User: The target is a bacterial ATP-grasp domain-containing protein. Where does this minibinder sit on it?

Target: MNSLTEFESKRLLSKFGLVSCNESTAKNYEEAAAAALEVGYPIVLKISGDGTEHKSELGGVKLGINNQDELSVAFNNMVVNNSEVSEFLICEHIVGKREFIAGYHIDKDFGPTIMFGLGGIFAEAISDASFRLLPCSREELLRMVYELKSNALLNEFRSEPDVDLEALADTLEAIAKCGLEDPLIEAIDVNPIVISGNRPVAVDALVIKS

Starting binder: MLTEEERAEYRWEYRKKRTQIFIKFIKAKNEAIEAGDDEAVDEAEENKEEDLEKLFEKYEKYF

In silico complex, binder last:
Amino acid sequence: MNSLTEFESKRLLSKFGLVSCNESTAKNYEEAAAAALEVGYPIVLKISGDGTEHKSELGGVKLGINNQDELSVAFNNMVVNNSEVSEFLICEHIVGKREFIAGYHIDKDFGPTIMFGLGGIFAEAISDASFRLLPCSREELLRMVYELKSNALLNEFRSEPDVDLEALADTLEAIAKCGLEDPLIEAIDVNPIVISGNRPVAVDALVIKS
Amino acid sequence: MLTEEERAEYRWEYRKKRTQIFIKFIKAKNEAIEAGDDEAVDEAEENKEEDLEKLFEKYEKYF
């Protein structure tokens, strides 16, 4: 059983239409600084690669890095706190007030399934999610989105516009198609999906293969 | 007092640890299914739920 890195997972899913943050990997500070200029500040710095079961409860991600001085400090701290890590991910810092999750999983009884749910503080405390057996139509993917109890978040919210529902359906289709394409894929987890303006952006992703 | 960005960093850490619990569960479940051991499937599920509950209790203050 094999877990892809976040970067590998996003790249795989992007072949099926997943939209994620602009990002690049780095092995050292010089590469990280170059990636930050390419991606554009503000950025997020994350450990990547062979994951660490976290020797530290802190230090695997740093958000809100606004310039090279801040990156230098964050990178040094991250290396010190995660000495076994050889790869880092530099991502565009995506900001939005609405978060969702989506996932693919092979159910032992029903086979491939897709899930869409409310993210953020409610993801673990309040179960607001909908499910479909796969394959299913794009119309069914849109229907599962509207089945959320909190579907009012799909409309204008705290000065953010209506969610681009076609883009959201594209996100769900990308996950479904990716999972169905390769029978070795056991699970896909995209969490969070942040609504940036009107567009859903996958901020983190994980693909697990058998 | 933590900033919202610092709290979000703890939520990221939570999600990574949650992922490890699911990987462990998937592995245990698949081995149990291959062995035809329904009791072990149930045990894997119970262990996952217990691990998730303990993890959430530790991190809930960051949500």

Reply: The site runs from target residues E57 to L63, across strands bearing D189, D204 and L206, to loops carrying K108 and E124. The binder's first helix makes most of the contacts. All structures and binding effects here are computed, and none has been tested by experiment. Each mutant is compared with the template, the best design so far.

User: What do E13Q, R18E, Q20R and I26V do together?

Reply: Predicted affinity decreases, so the template stays. The original residues meet the target's E57, E124 and D189, E53, and M1, respectively. The mutant cannot be placed reliably. R18E puts an acid where arginine paired with two acids and may cause repulsion, but its effect is not isolated.

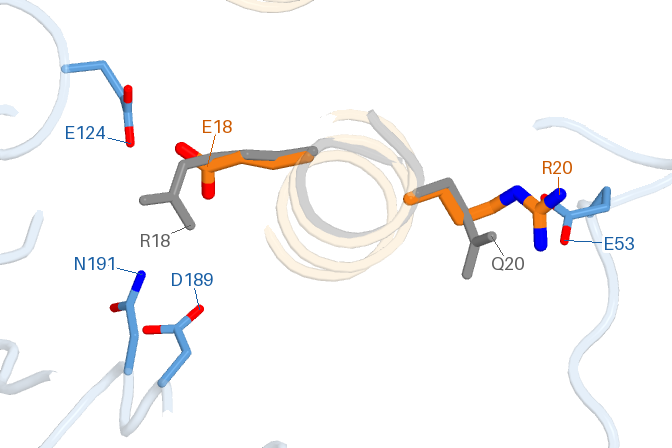
Q20R and R18E overlaid on the template's pose, with old side chains gray, new ones orange, and target residues E53, E124, D189 and N191 blue. Here and below, any dashes link polar atoms that lie close in one sampled model; only those that persist from model to model count as bonds in the text.

User: What about K29E?

Reply: It is predicted to be very damaging and is dropped. This first-helix lysine only grazes the target's I106, and the mutant's position is uncertain, so the contacts leave the loss unexplained.

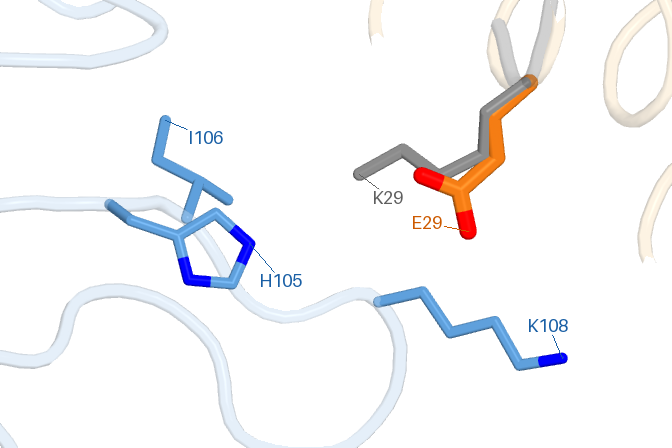
K29E overlaid on the template's pose, near target residues H105, I106 and K108.

User: And T19R?

Reply: Predicted affinity increases greatly, making this the template. Threonine, midway along the first helix, touches the target's L206. Arginine keeps that contact, reaches A205, forms salt bridges with D189 and D204, and hydrogen-bonds to the N191 backbone. The longer side chain probably fills an acidic patch that threonine leaves open.

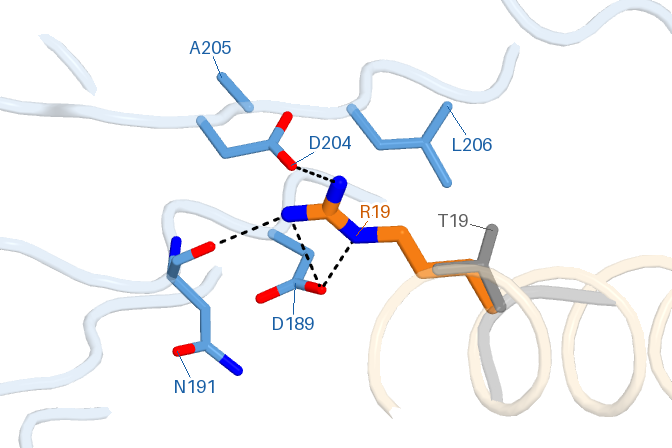
T19R with target residues D189, N191, D204, A205 and L206.

User: How does L52Y fare?

Reply: It is predicted to bind better and is carried forward. Neither side chain at this second-helix position steadily touches the target, so the effect is probably indirect. Binder R15 gains a salt bridge to target E99, and binder F22 settles against target A187 and I208, while binder Y10, W12 and E13 lose some contact.

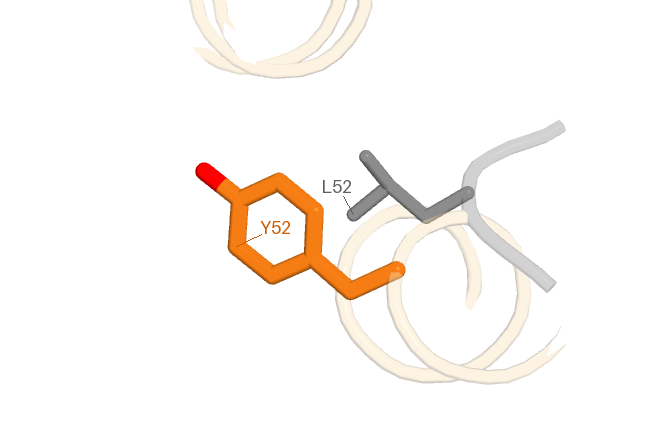
L52Y, with no target residue near enough to draw.

User: What does K29E do on this template?

Reply: It is again predicted to impair binding severely, so lysine stays. Here K29 hydrogen-bonds to the target's H105 and the backbone of I106. Disturbing those bonds could matter, but the mutant has no dependable modeled arrangement to show it.

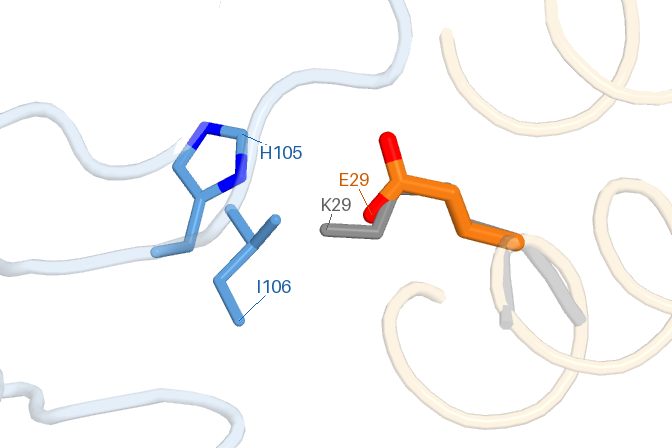
K29E overlaid on the template's pose, beside target residues H105 and I106.

User: What happens with F22I?

Reply: Predicted affinity decreases sharply, and phenylalanine is retained. Its ring lies against the target's A187, D189 and I208, whereas isoleucine only brushes the latter two. Binder I26 and I33 also lose contact with target A187 and K108, respectively. The shorter, branched side chain seems unable to cover this strand surface.

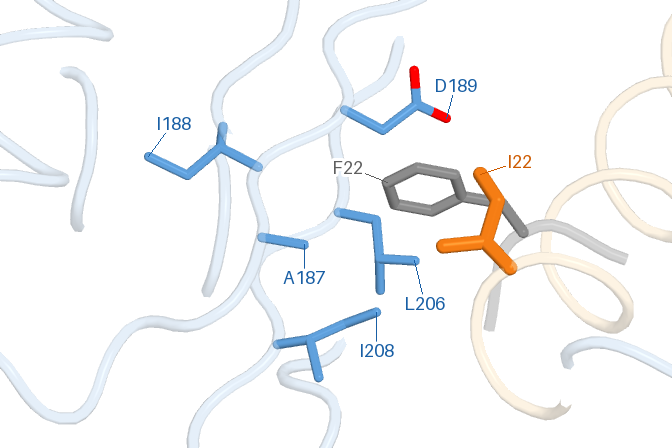
F22I with target residues A187, D189 and I208.

User: And R18H?

Reply: It is predicted to be tolerated, with no clear change, and the template stays. Arginine's salt bridge to the target's E124 gives way to a faint contact with N191, suggesting that this bridge is dispensable here.

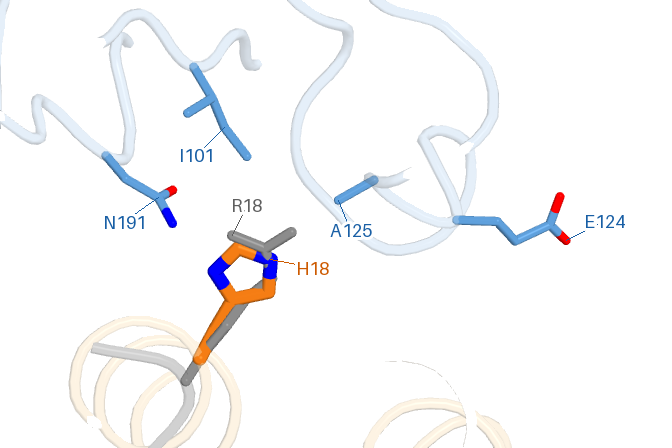
R18H with target residues I101, E124, A125 and N191.

User: How about Y14W, R19V, I26L and F63Q?

Reply: This mutant is predicted to bind far worse and is set aside. In the template, these positions contact the target's E124, the D189 and D204 patch, the surface around I208, and G120 and I121, respectively. Valine may be too short at position 19, but with four replacements and no trustworthy placement, the cause stays open.

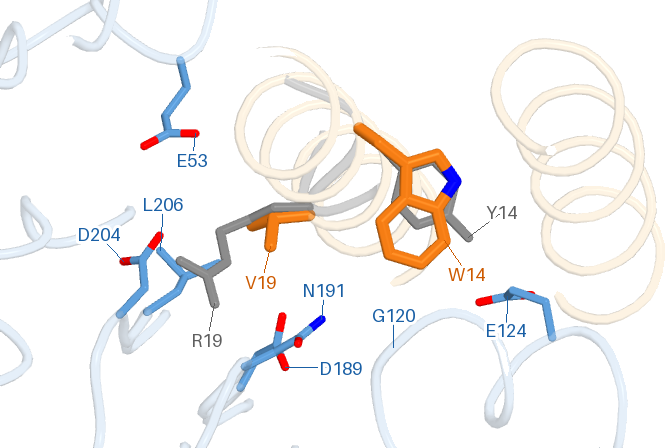
R19V and Y14W overlaid on the template's pose, near target residues E124, D189, D204 and L206.

User: What does R15Y do?

Reply: It is predicted to impair binding, so arginine remains. Both side chains rest on the target's P192, but the salt bridge with E99 becomes a hydrogen bond. That acid probably prefers a charged partner.

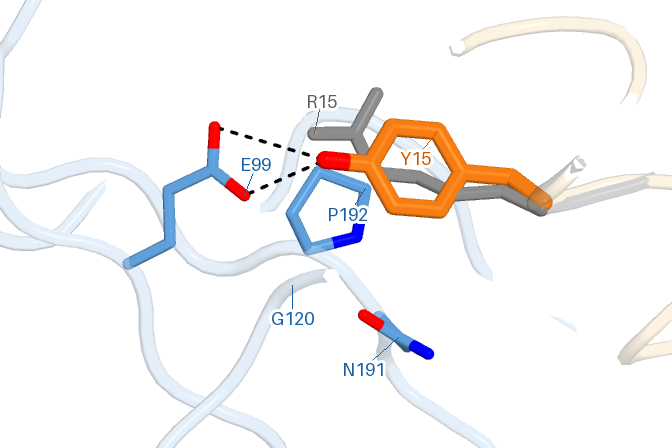
R15Y with target residues E99, N191 and P192.

User: And W12Q, E13K, R15Q and R18K combined?

Reply: Predicted affinity decreases steeply, and none is kept. In the template, W12 covers target G60 and V61, E13 adjoins target E57, and the arginines pair with target E99 and E124. Losing the aromatic ring and the charge at 15 could both hurt, though the mutant's geometry is unresolved and the effects cannot be separated.

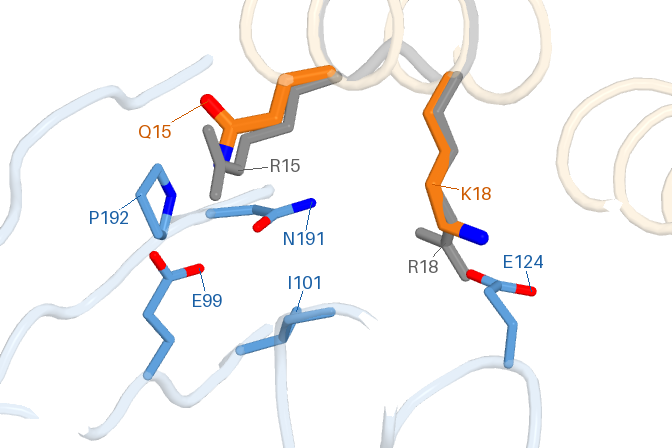
R18K and R15Q overlaid on the template's pose, near target residues E99, E124 and P192.

User: What about E13V?

Reply: The replacement is predicted to be advantageous and joins the template. Glutamate sits close to the target's E57, another negative charge, while valine nestles against S56, E57 and L58. Binder K17 and Q20 also gain hydrogen bonds to target S56. Relieved repulsion and a closer fit plausibly both help.

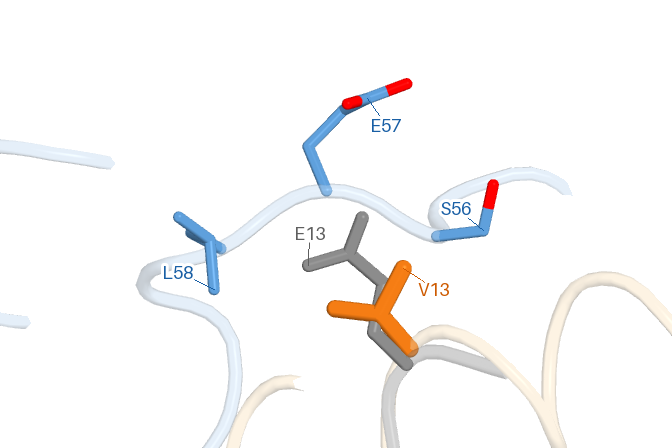
E13V with target residues S56, E57 and L58.

User: How do E5I, R19F, K29E and N30K fare together?

Reply: They are predicted to improve binding, and this becomes the template. Binder I5 rests on target L63, which glutamate only skimmed. F19 gives up arginine's salt bridges but lies across the target's D189, N191 and D204 to L206, suggesting that bulk can serve there without charge. Binder E29 hydrogen-bonds to target H105 but loses the bond to I106, and K30 turns a hydrogen bond with target E186 into a salt bridge.

No replacement can be credited alone. K29E, predicted to be damaging by itself, may be accommodated here or simply outweighed.

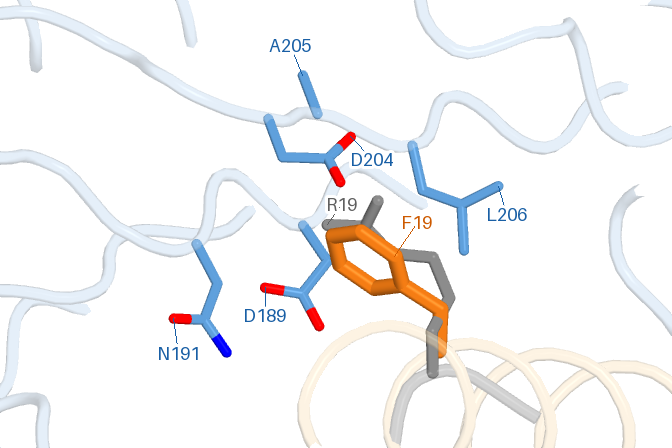
R19F with target residues D189, N191, D204, A205 and L206.

User: What happens with E9R?

Reply: The mutant is predicted to bind much worse and is discarded. Binder E9 touches the target's V61, forms a salt bridge with K62 and hydrogen-bonds to the L63 backbone. Arginine would probably repel K62 and forfeit that bond, although its placement is uncertain.

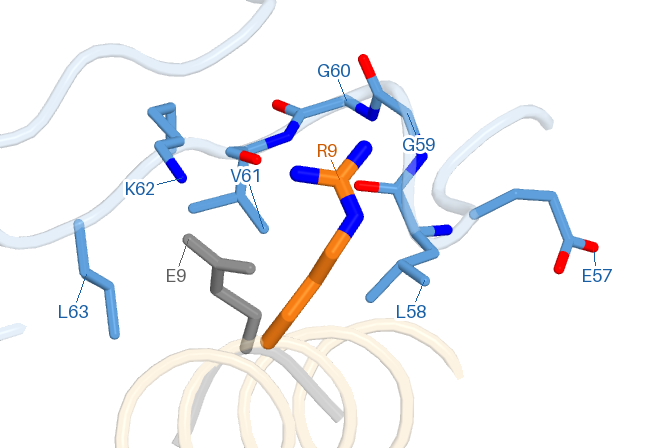
E9R overlaid on the template's pose, near target residues V61, K62 and L63.

User: And V41R?

Reply: Predicted affinity decreases, so valine stays. This second-helix position trades contact with the target's K108 for a salt bridge to D109. Other contacts shift too, and binder R15 loses its bridge to target E99. Those shifts may cost more than the new pairing supplies.

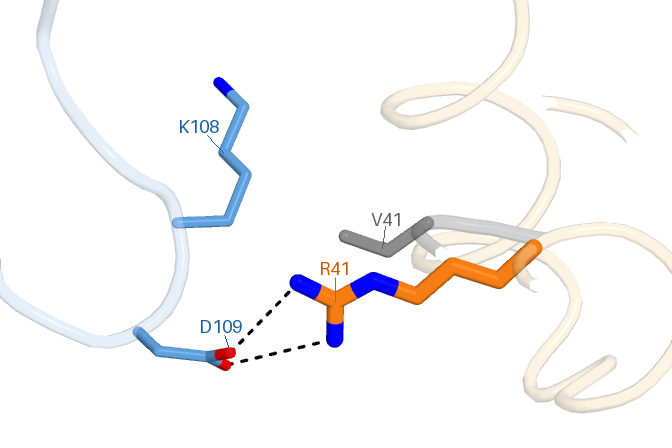
V41R with target residues K108 and D109.

User: What about E9Q, R15E, E29L and I33V?

Reply: Together they are predicted to be highly damaging, leaving the template unchanged. The original residues engage the target's K62, E99, H105 and K108, respectively. No reliable arrangement emerges for the mutant. Neutralizing position 9 and reversing the charge at 15 are plausible causes, but neither is isolated.

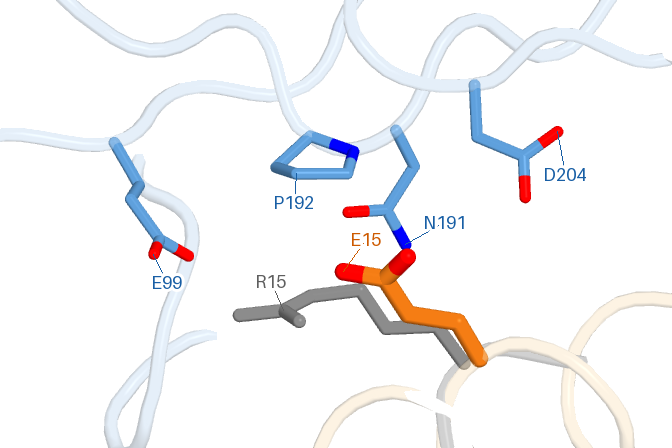
R15E overlaid on the template's pose, near target residues E99, N191, P192 and D204.

User: Which design is best overall?

Reply: The one carrying E5I, E13V, T19F, K29E, N30K and L52Y. It is predicted to bind far better than the start, with a confidently modeled interface.

Final binder: MLTEIERAEYRWVYRKKRFQIFIKFIKAEKEAIEAGDDEAVDEAEENKEEDYEKLFEKYEKYF

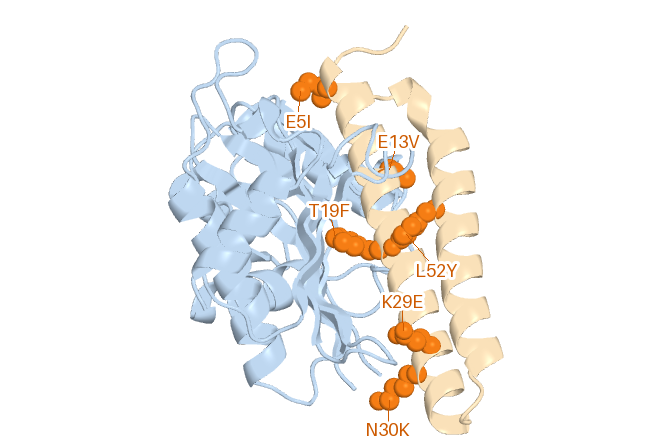
The final complex, with the target pale blue, the binder pale orange and side chains that differ from the start as orange spheres.

User: What does this target want from a binder?

Reply: The predictions favor a helix with large side chains over the target's strands: arginine or phenylalanine at binder position 19, and phenylalanine at 22. Around these, they favor binder E9 facing target K62, binder R15 facing target E99, and a neutral valine at 13 beside target E57. Tyrosine at binder position 52 appears to help indirectly, and position 18 accepts histidine. Binder I5 and K30 fit their surroundings but are supported only as part of a group.

The predictions disfavor reversing the binder's charge at 9, removing it at 15, shrinking 22 to isoleucine, placing arginine at 41, and making K29E on its own.